# Mutating a minibinder against dihydrofolate reductase

The starting design is a 63-residue minibinder that lays two helices and their connecting loop against a Bacillota dihydrofolate reductase.

Target: MKRKVILYISQSLDGFISDNKGSVDWILGNNKEYIGDYGYNNFIKNIDTIILGANTYKQIKNELSPDKWVYEDLQSYVLTNEKIKDTINIKYVNINIKELINRLQQEKGKNIWICGGANLVNQCIKENLIDEYQITTVPVILGNGIRLFEENNKKIRLELKEIKEENGLIMGIYAKR

Starting design: MAKKLSLREQLAILEQMYDRVEKALEKLRKSGNPDSAFVYMPFMYELSRLERAIARLRRALRS

Backbone model:
């Protein structure tokens, strides 16, 4: 059974993941007091591996977990040119994303989460490496910002596997053909 | 090798992690870094997961 490569992210109704300032404070449902996980528990229980670009890794390391890696229960792969010694939970690799994914998909395991950043995700989309697009659409029109899907990508036909609504957010799972 | 942490000790660890993630999210919310969108949302969901785990342990300690 082949491990799935999953993109898991929220966007505005008009397709932006952040405003021009990089803000994500607009990611809110209908009721601001609502308490729920929007399906995250079901998503994360099926993941054992996370792939990160170097800039995203540094942001997490410097801002969130200087002493302890926040994703210690997952196997992390950081794509970097820097020579950094592996830890038990983090491997630092200097190979392209397609090669890494091919290697991981030869192994048995749970699914693989492409965490980010924008450059890594865009490369995965351009090379058609994502098996499942798990996209949450937030009930807001931002009007401008950073797009999830860049212009001039090749057409990718998808199949809707599941749709749910929670607090005004629409959560769709789209499989690659 | 079995982990011998009490429920109270487990709760304290989760509460410390919750506080750390919450403070980091505050910094990310104000950072202005475009890649924050890729970091912020997974951490928001992780905060929600920690909140629920904390609530379960607090109920168990009341029993």
């Amino acid at each position: 059974m082949k491990r799935k490569v999953i993109l898991y992210i929220s966007q505005s109704l008009d397709g932006f993941i952040s405003d021009n300032k990089g803000s994500v404070d607009w990611i809110l449902g209908n009721n601001k007091e609502y308490i729920g996980d929007y399906g995250y528990n079901n998503f994360i229980k099926n993941i054992d591996t996370i792939i990160l670009g170097a800039n995203t890794y540094k942001q997490i390391k410097n801002e969130l977990s200087p002493d302890k890696w926040v994703y210690e229960d997952l196997q992390s792969y950081v794509l970097t040119n820097e020579k950094i010694k592996d830890t038990i939970n983090i491997k630092y690799v200097n190979i392209n994303i397609k090669e890494l994914i091919n290697r991981l998909q030869q192994e048995k395991g749970k699914n693989i989460w492409i965490c980010g950043g924008a450059n890594l995700v865009n490369q995965c989309i351009k090379e058609n490496l994502i098996d499942e697009y798990q996209i949450t659409t937030v009930p807001v029109i931002l009007g401008n910002g950073i797009r999830l899907f860049e212009e001039n990508n090749k057409k990718i036909r998808l199949e809707l596997k599941e749709i749910k609504e929670e607090n005004g957010l629409i959560m769709g799972i789209y499989a690659k053909r | 090798m079995a982990k011998k942490l009490s429920l109270r000790e487990q709760l304290a660890i989760l509460e410390q992690m919750y506080d750390r993630v919450e403070k980091a999210l505050e910094k990310l919310r104000k950072s202005g870094n475009p890649d924050s969108a890729f970091v912020y949302m997974p951490f928001m969901y992780e905060l929600s997961r920690l909140e629920r785990a904390i609530a379960r342990l607090r109920r168990a300690l009341r029993s």

On the binder's second helix, Phe38 nestles against target Ile9, Ile17, Gly116 and Gly117, Tyr45 meets a group of target tyrosines, and Arg52 forms a salt bridge with target Asp37. The first helix rests on target Leu64.

All structures and binding outcomes here are computed, not measured. Mutations are in the binder, and each design is compared with its parent, the best design so far.

## Valine 21 to histidine, leucine 25 to alanine

Neither first-helix residue has a steady target contact. Predicted binding is essentially unchanged, and the parent stays. His21 only grazes target Leu64, and Ala25 makes no lasting contact.

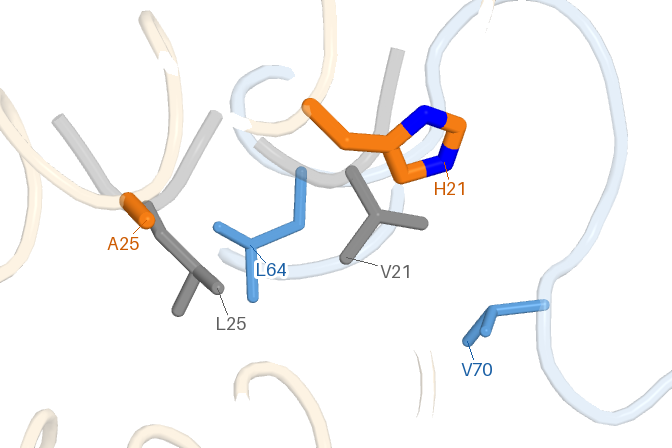
Valine 21 to histidine and leucine 25 to alanine near target Leu64 and Val70, with old side chains gray, new ones orange and target residues blue. In every panel, a dashed line is a polar contact in that particular model; the description keeps to bonds found in a majority of the models.

## Phenylalanine 38 to glutamate, methionine 41 to alanine, glutamate 46 to methionine, arginine 52 to glutamine

Phe38 fills its pocket, Met41 touches target Ile27, Glu46 brushes target Tyr40, and Arg52 pairs with target Asp37. The design is predicted to bind worse, cannot be placed confidently, and is dropped. Burying a charge in a nonpolar pocket is a plausible cause, though untested alone.

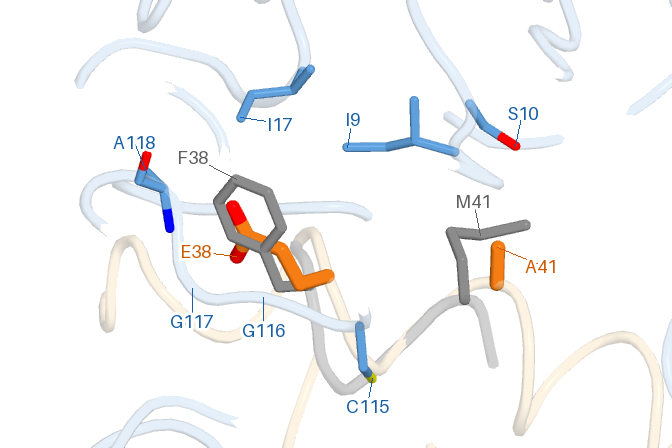
Phenylalanine 38 to glutamate and methionine 41 to alanine, with target Ile9, Ile17 and Gly116.

## Leucine 47 to arginine

Leu47 makes no steady target contact. The design is a comparable predicted binder, and the parent remains. Arg47 also stays clear of the target, which probably explains the tolerance.

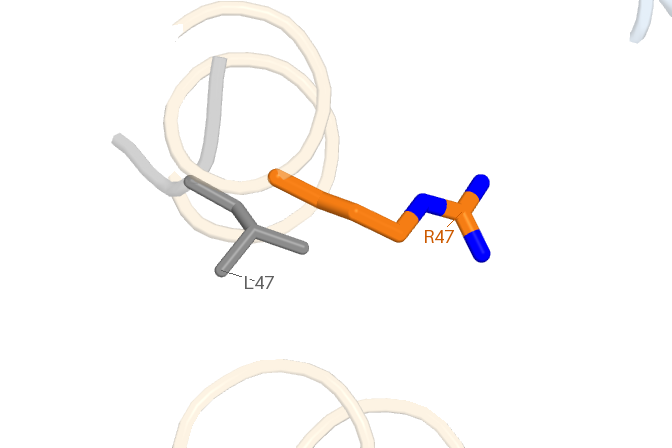
Leucine 47 to arginine, with no target residue close enough to draw.

## Arginine 20 to leucine, proline 34 to arginine, valine 39 to leucine, tyrosine 45 to phenylalanine

Arg20 skims target Leu64 and Lys68, and Pro34 skims target Ser18 and Gly22. Val39 touches target Ile60, and Tyr45 target Tyr8, Tyr38 and Tyr40. This design is predicted to bind better and becomes the parent.

Leu20 now lies against target Lys68, Arg34 reaches target Ile146, and the longer Leu39 adds target Thr56. Phe45 keeps its aromatic neighbours without the hydroxyl. Fuller packing may explain the gain, but no single mutation can be credited.

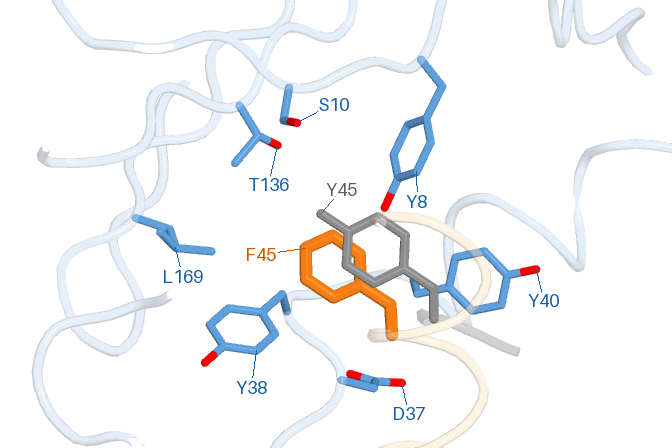
Tyrosine 45 to phenylalanine among target Tyr8, Tyr38 and Tyr40.

## Glutamate 51 to aspartate

Glu51 has no lasting target partner. Predicted binding holds level, so the parent stands. Asp51 keeps the charge and only brushes target Ile35.

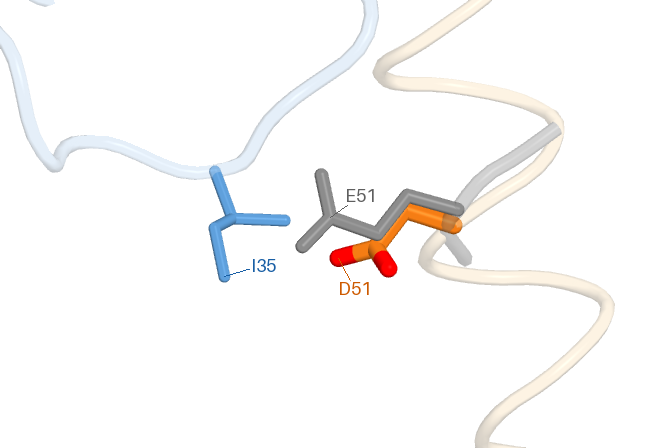
Glutamate 51 to aspartate near target Ile35.

## Leucine 28 to phenylalanine, serine 36 to threonine, tyrosine 40 to glutamate, glutamate 46 to methionine

Leu28 rests on target Leu64, Ser36 hydrogen-bonds to target Gln59, Tyr40 covers target Val24 and Ile27, and Glu46 touches target Tyr40. The result is a poorer predicted binder and is discarded.

Phe28 meets target Gln59 and Glu63 instead, Thr36 loses the hydrogen bond, and Met46 touches target Val70 and Tyr71. Glu40 trades nonpolar packing for a hydrogen bond to target Ser18. Uncovering target Leu64, Val24 and Ile27 may be the cost.

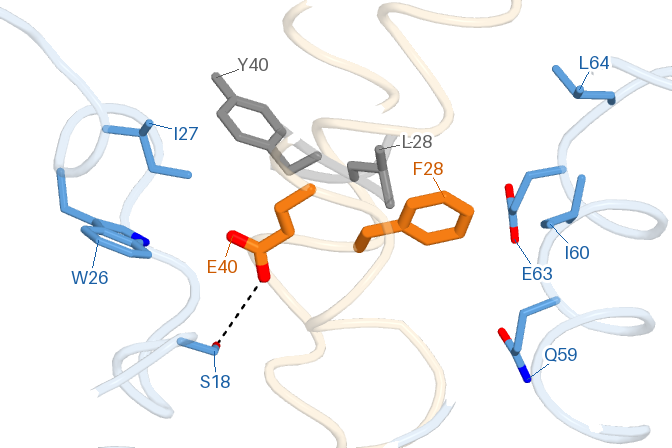
Leucine 28 to phenylalanine and tyrosine 40 to glutamate, with target Ser18, Ile27, Glu63 and Leu64.

## Tyrosine 40 to leucine, arginine 52 to alanine

Tyr40 lies over target Val24 and Ile27, while Arg52 touches target Gly36 and pairs with target Asp37. The design is predicted to bind worse and is set aside. Leu40 reaches target Gly22 and Val24 but misses Ile27, and Ala52 cannot form the salt bridge. Either loss could be responsible.

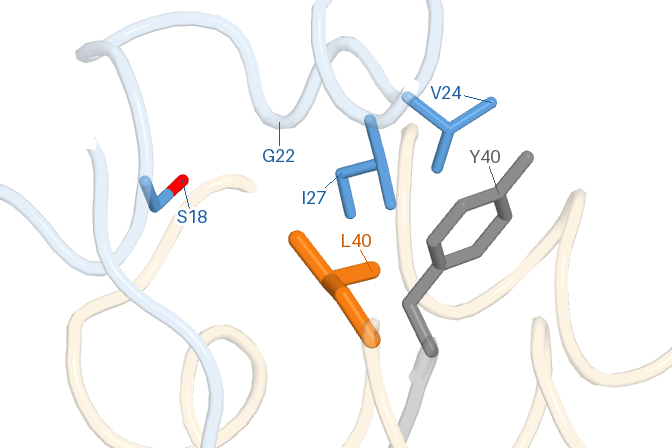
Tyrosine 40 to leucine beside target Gly22, Val24 and Ile27.

## Arginine 49 to glutamine

Arg49 leans on target Asn41. This mutation gives a poorer predicted binder and is not kept. Gln49 touches target Tyr40 and hydrogen-bonds to target Asn41, but binder Arg52 loses its salt bridge. Positive charge near target Asp37 may matter more than the added hydrogen bond.

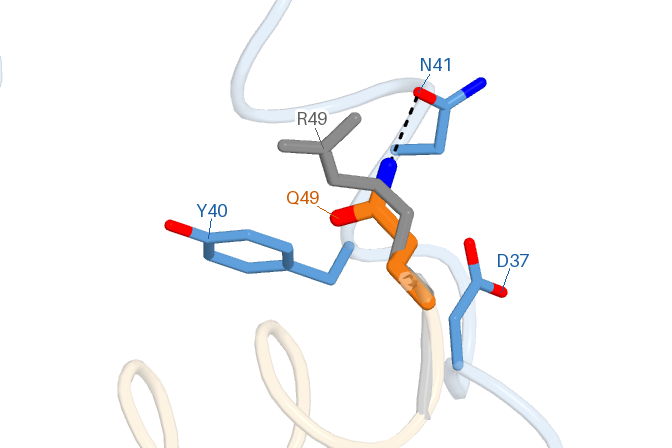
Arginine 49 to glutamine, with target Asp37, Tyr40 and Asn41.

## Aspartate 35 to glutamate

In the loop, Asp35 hydrogen-bonds to the backbone of target Ala118. The design is predicted to bind far better and becomes the parent. Glu35 gives up that bond and only grazes target Ile146, while binder Asn33 and Ser36 gain contacts with target Gln59. The loop may settle differently, but the contacts do not explain so large a gain.

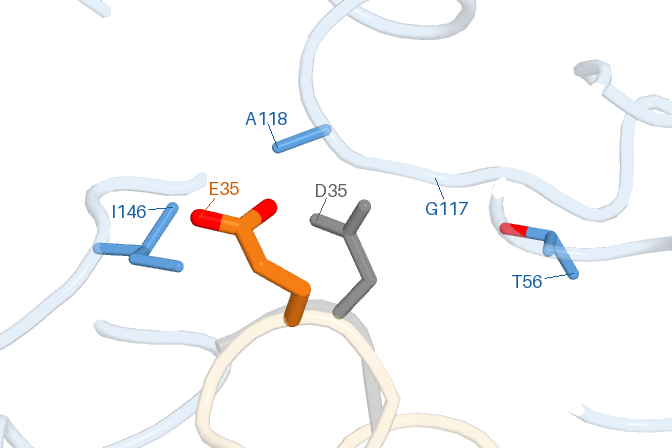
Aspartate 35 to glutamate near target Ala118 and Ile146.

## Leucine 39 to isoleucine, glutamate 46 to methionine, serine 48 to aspartate, arginine 49 to tyrosine

Leu39 touches target Thr56 and Ile60, Glu46 and Ser48 hydrogen-bond to target Tyr40 and Gly36 respectively, and Arg49 contacts target Tyr40, Asn41 and Ile44. A far poorer predicted binder results, with no reliable placement, and the parent stays. Adding negative charge and removing positive charge beside target Asp37 may contribute.

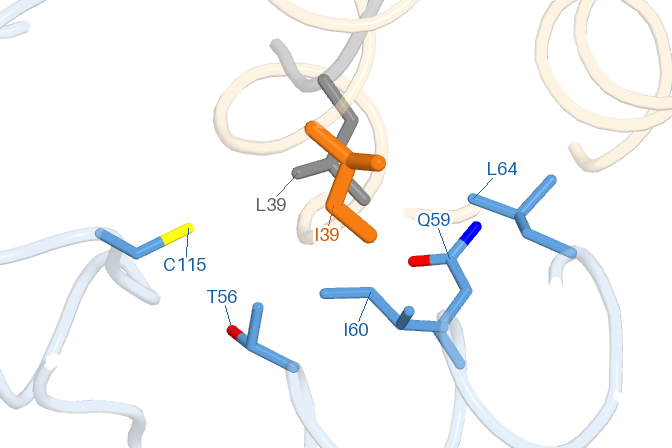
Leucine 39 to isoleucine, with target Thr56 and Ile60.

## Glutamine 16 to methionine, arginine 34 to lysine, tyrosine 40 to leucine, glutamate 46 to threonine

Gln16 hydrogen-bonds to target Lys68, Arg34 to target Ser18 and Asn20, and Glu46 to target Tyr40. Binder Tyr40 covers target Val24 and Ile27. The design is predicted to bind far worse and is dropped. Its position is too uncertain to read contacts, though several hydrogen bonds and an aromatic contact are at risk together.

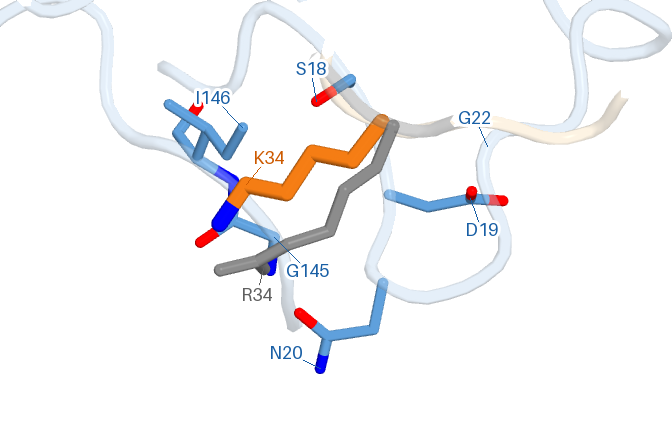
Arginine 34 to lysine, laid onto the parent's pose, near target Ser18, Asn20 and Ile146.

## Glutamate 35 to aspartate, glutamate 46 to methionine

Glu35 grazes target Ile146, and Glu46 hydrogen-bonds to target Tyr40. Predicted binding is about the same, and the parent is retained. Met46 touches target Tyr71, while Asp35 skims target Gln59 and Ile146 without regaining its old bond. This casts doubt on whether the earlier gain needs glutamate itself.

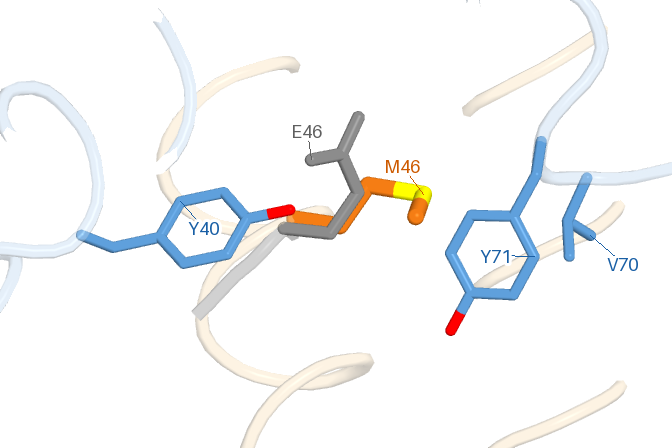
Glutamate 46 to methionine, with target Tyr40, Val70 and Tyr71.

## Leucine 20 to tyrosine, leucine 28 to isoleucine, tyrosine 40 to tryptophan, methionine 41 to tryptophan

Leu20 touches target Lys68, Leu28 target Leu64, Tyr40 target Val24 and Ile27, and Met41 target Ser10, Ile27 and Leu169. The design is a far poorer predicted binder and is discarded.

The binder shifts position. Tyr20 and both tryptophans find new contacts, including hydrogen bonds from Trp41 to the target backbone, but Lys27 and Ile28 lose hold of target Leu64. The larger rings may pry the binder from its seat.

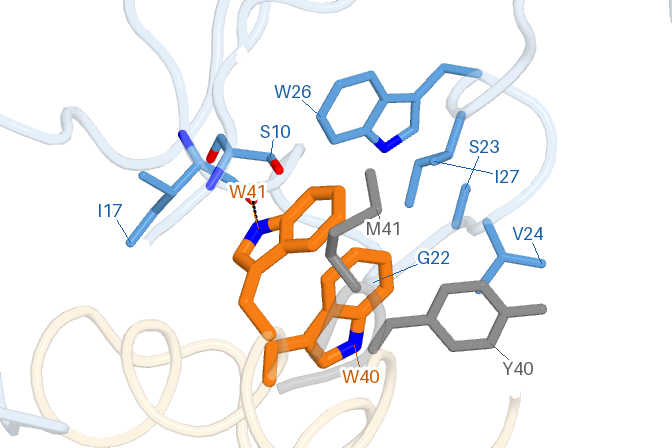
Methionine 41 to tryptophan and tyrosine 40 to tryptophan, with target Ser10, Val24 and Ile27.

## Glutamate 46 to methionine

Glu46 touches and hydrogen-bonds to target Tyr40. Predicted binding barely moves, and the parent stays. Met46 lies against target Tyr40 and Tyr71, perhaps offsetting the lost bond. It is therefore unlikely to explain the earlier losses it accompanies.

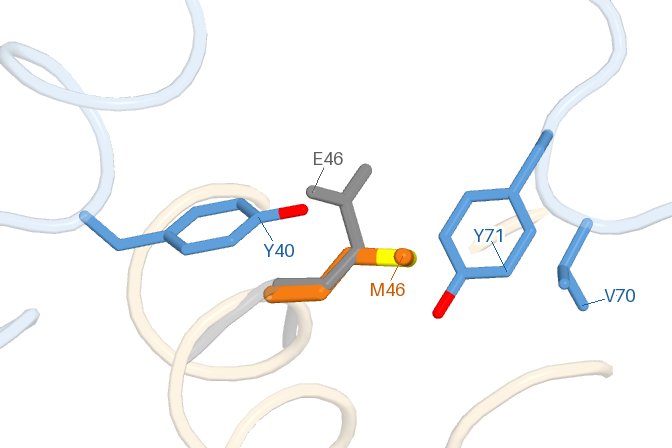
Glutamate 46 to methionine beside target Tyr40 and Tyr71.

## Glutamate 46 to phenylalanine

The parent's Glu46 again starts out bonded to target Tyr40. The design is an equivalent predicted binder and is not adopted. Phe46 still touches that ring, suggesting the hydrogen bond is dispensable.

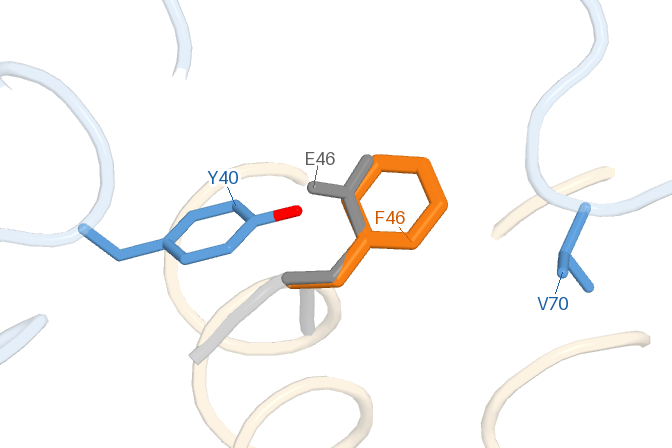
Glutamate 46 to phenylalanine, with target Tyr40 and Val70.

## Alanine 24 to isoleucine, serine 48 to asparagine

Ala24 touches target Leu64, while Ser48 contacts target Asp37 and hydrogen-bonds to the backbone of target Gly36. This design is predicted to bind better and is kept.

Ile24 spreads across target Leu64, Ser65 and Val70. Asn48 preserves the hydrogen bond and lies along target Ile35 to Asp37. Both appear to fill spare room, though their contributions cannot be separated.

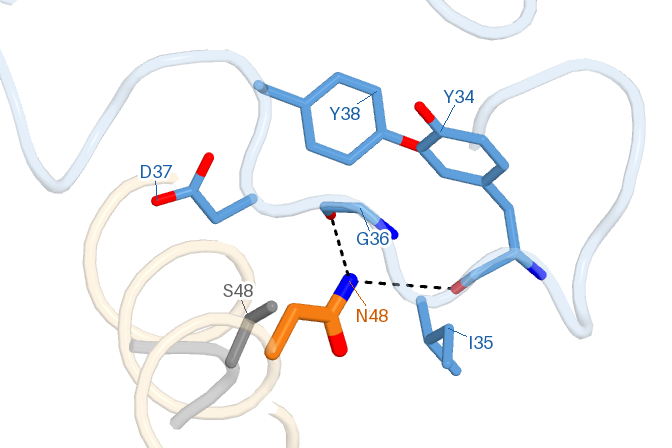
Serine 48 to asparagine along target Ile35, Gly36 and Asp37.

## What this target wants from a binder

This last design is the best overall, with a confidently modelled interface and far better predicted binding than the start. It carries Leu20, Ile24, Arg34, Glu35, Leu39, Phe45 and Asn48.

Final design: MAKKLSLREQLAILEQMYDLVEKILEKLRKSGNRESAFLYMPFMFELNRLERAIARLRRALRS

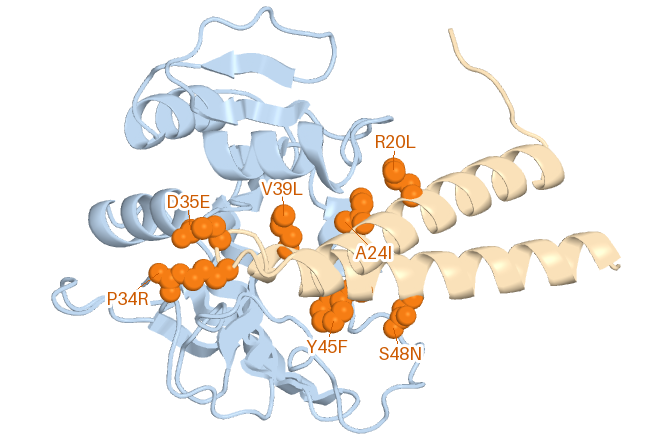
The final complex, with the target pale blue, the binder pale orange and side chains that differ from the start as orange spheres.

The predictions favor a nonpolar core on the binder's second helix: Phe38 against target Ile9 and Ile17, Leu39 on target Ile60, flexible Met41 beside target Ser10, and an aromatic ring at 45. Every design replacing binder Tyr40 fares worse, although none changes it alone.

Around this core, they favor aliphatic residues at binder positions 20, 24 and 28 over target Leu64 to Val70, and Arg34 reaching target Asn20. Near target Gly36 and Asp37, they favor a neutral hydrogen-bond donor at 48 and arginines at 49 and 52. Binder positions 21, 25, 46, 47 and 51 tolerate substitution, and the preference for Glu35 is uncertain.

The predictions argue against removing Arg49 and, from combined mutations only, against acidic residues at 38, 40 or 48, paired tryptophans at 40 and 41, and losing the salt bridge to target Asp37.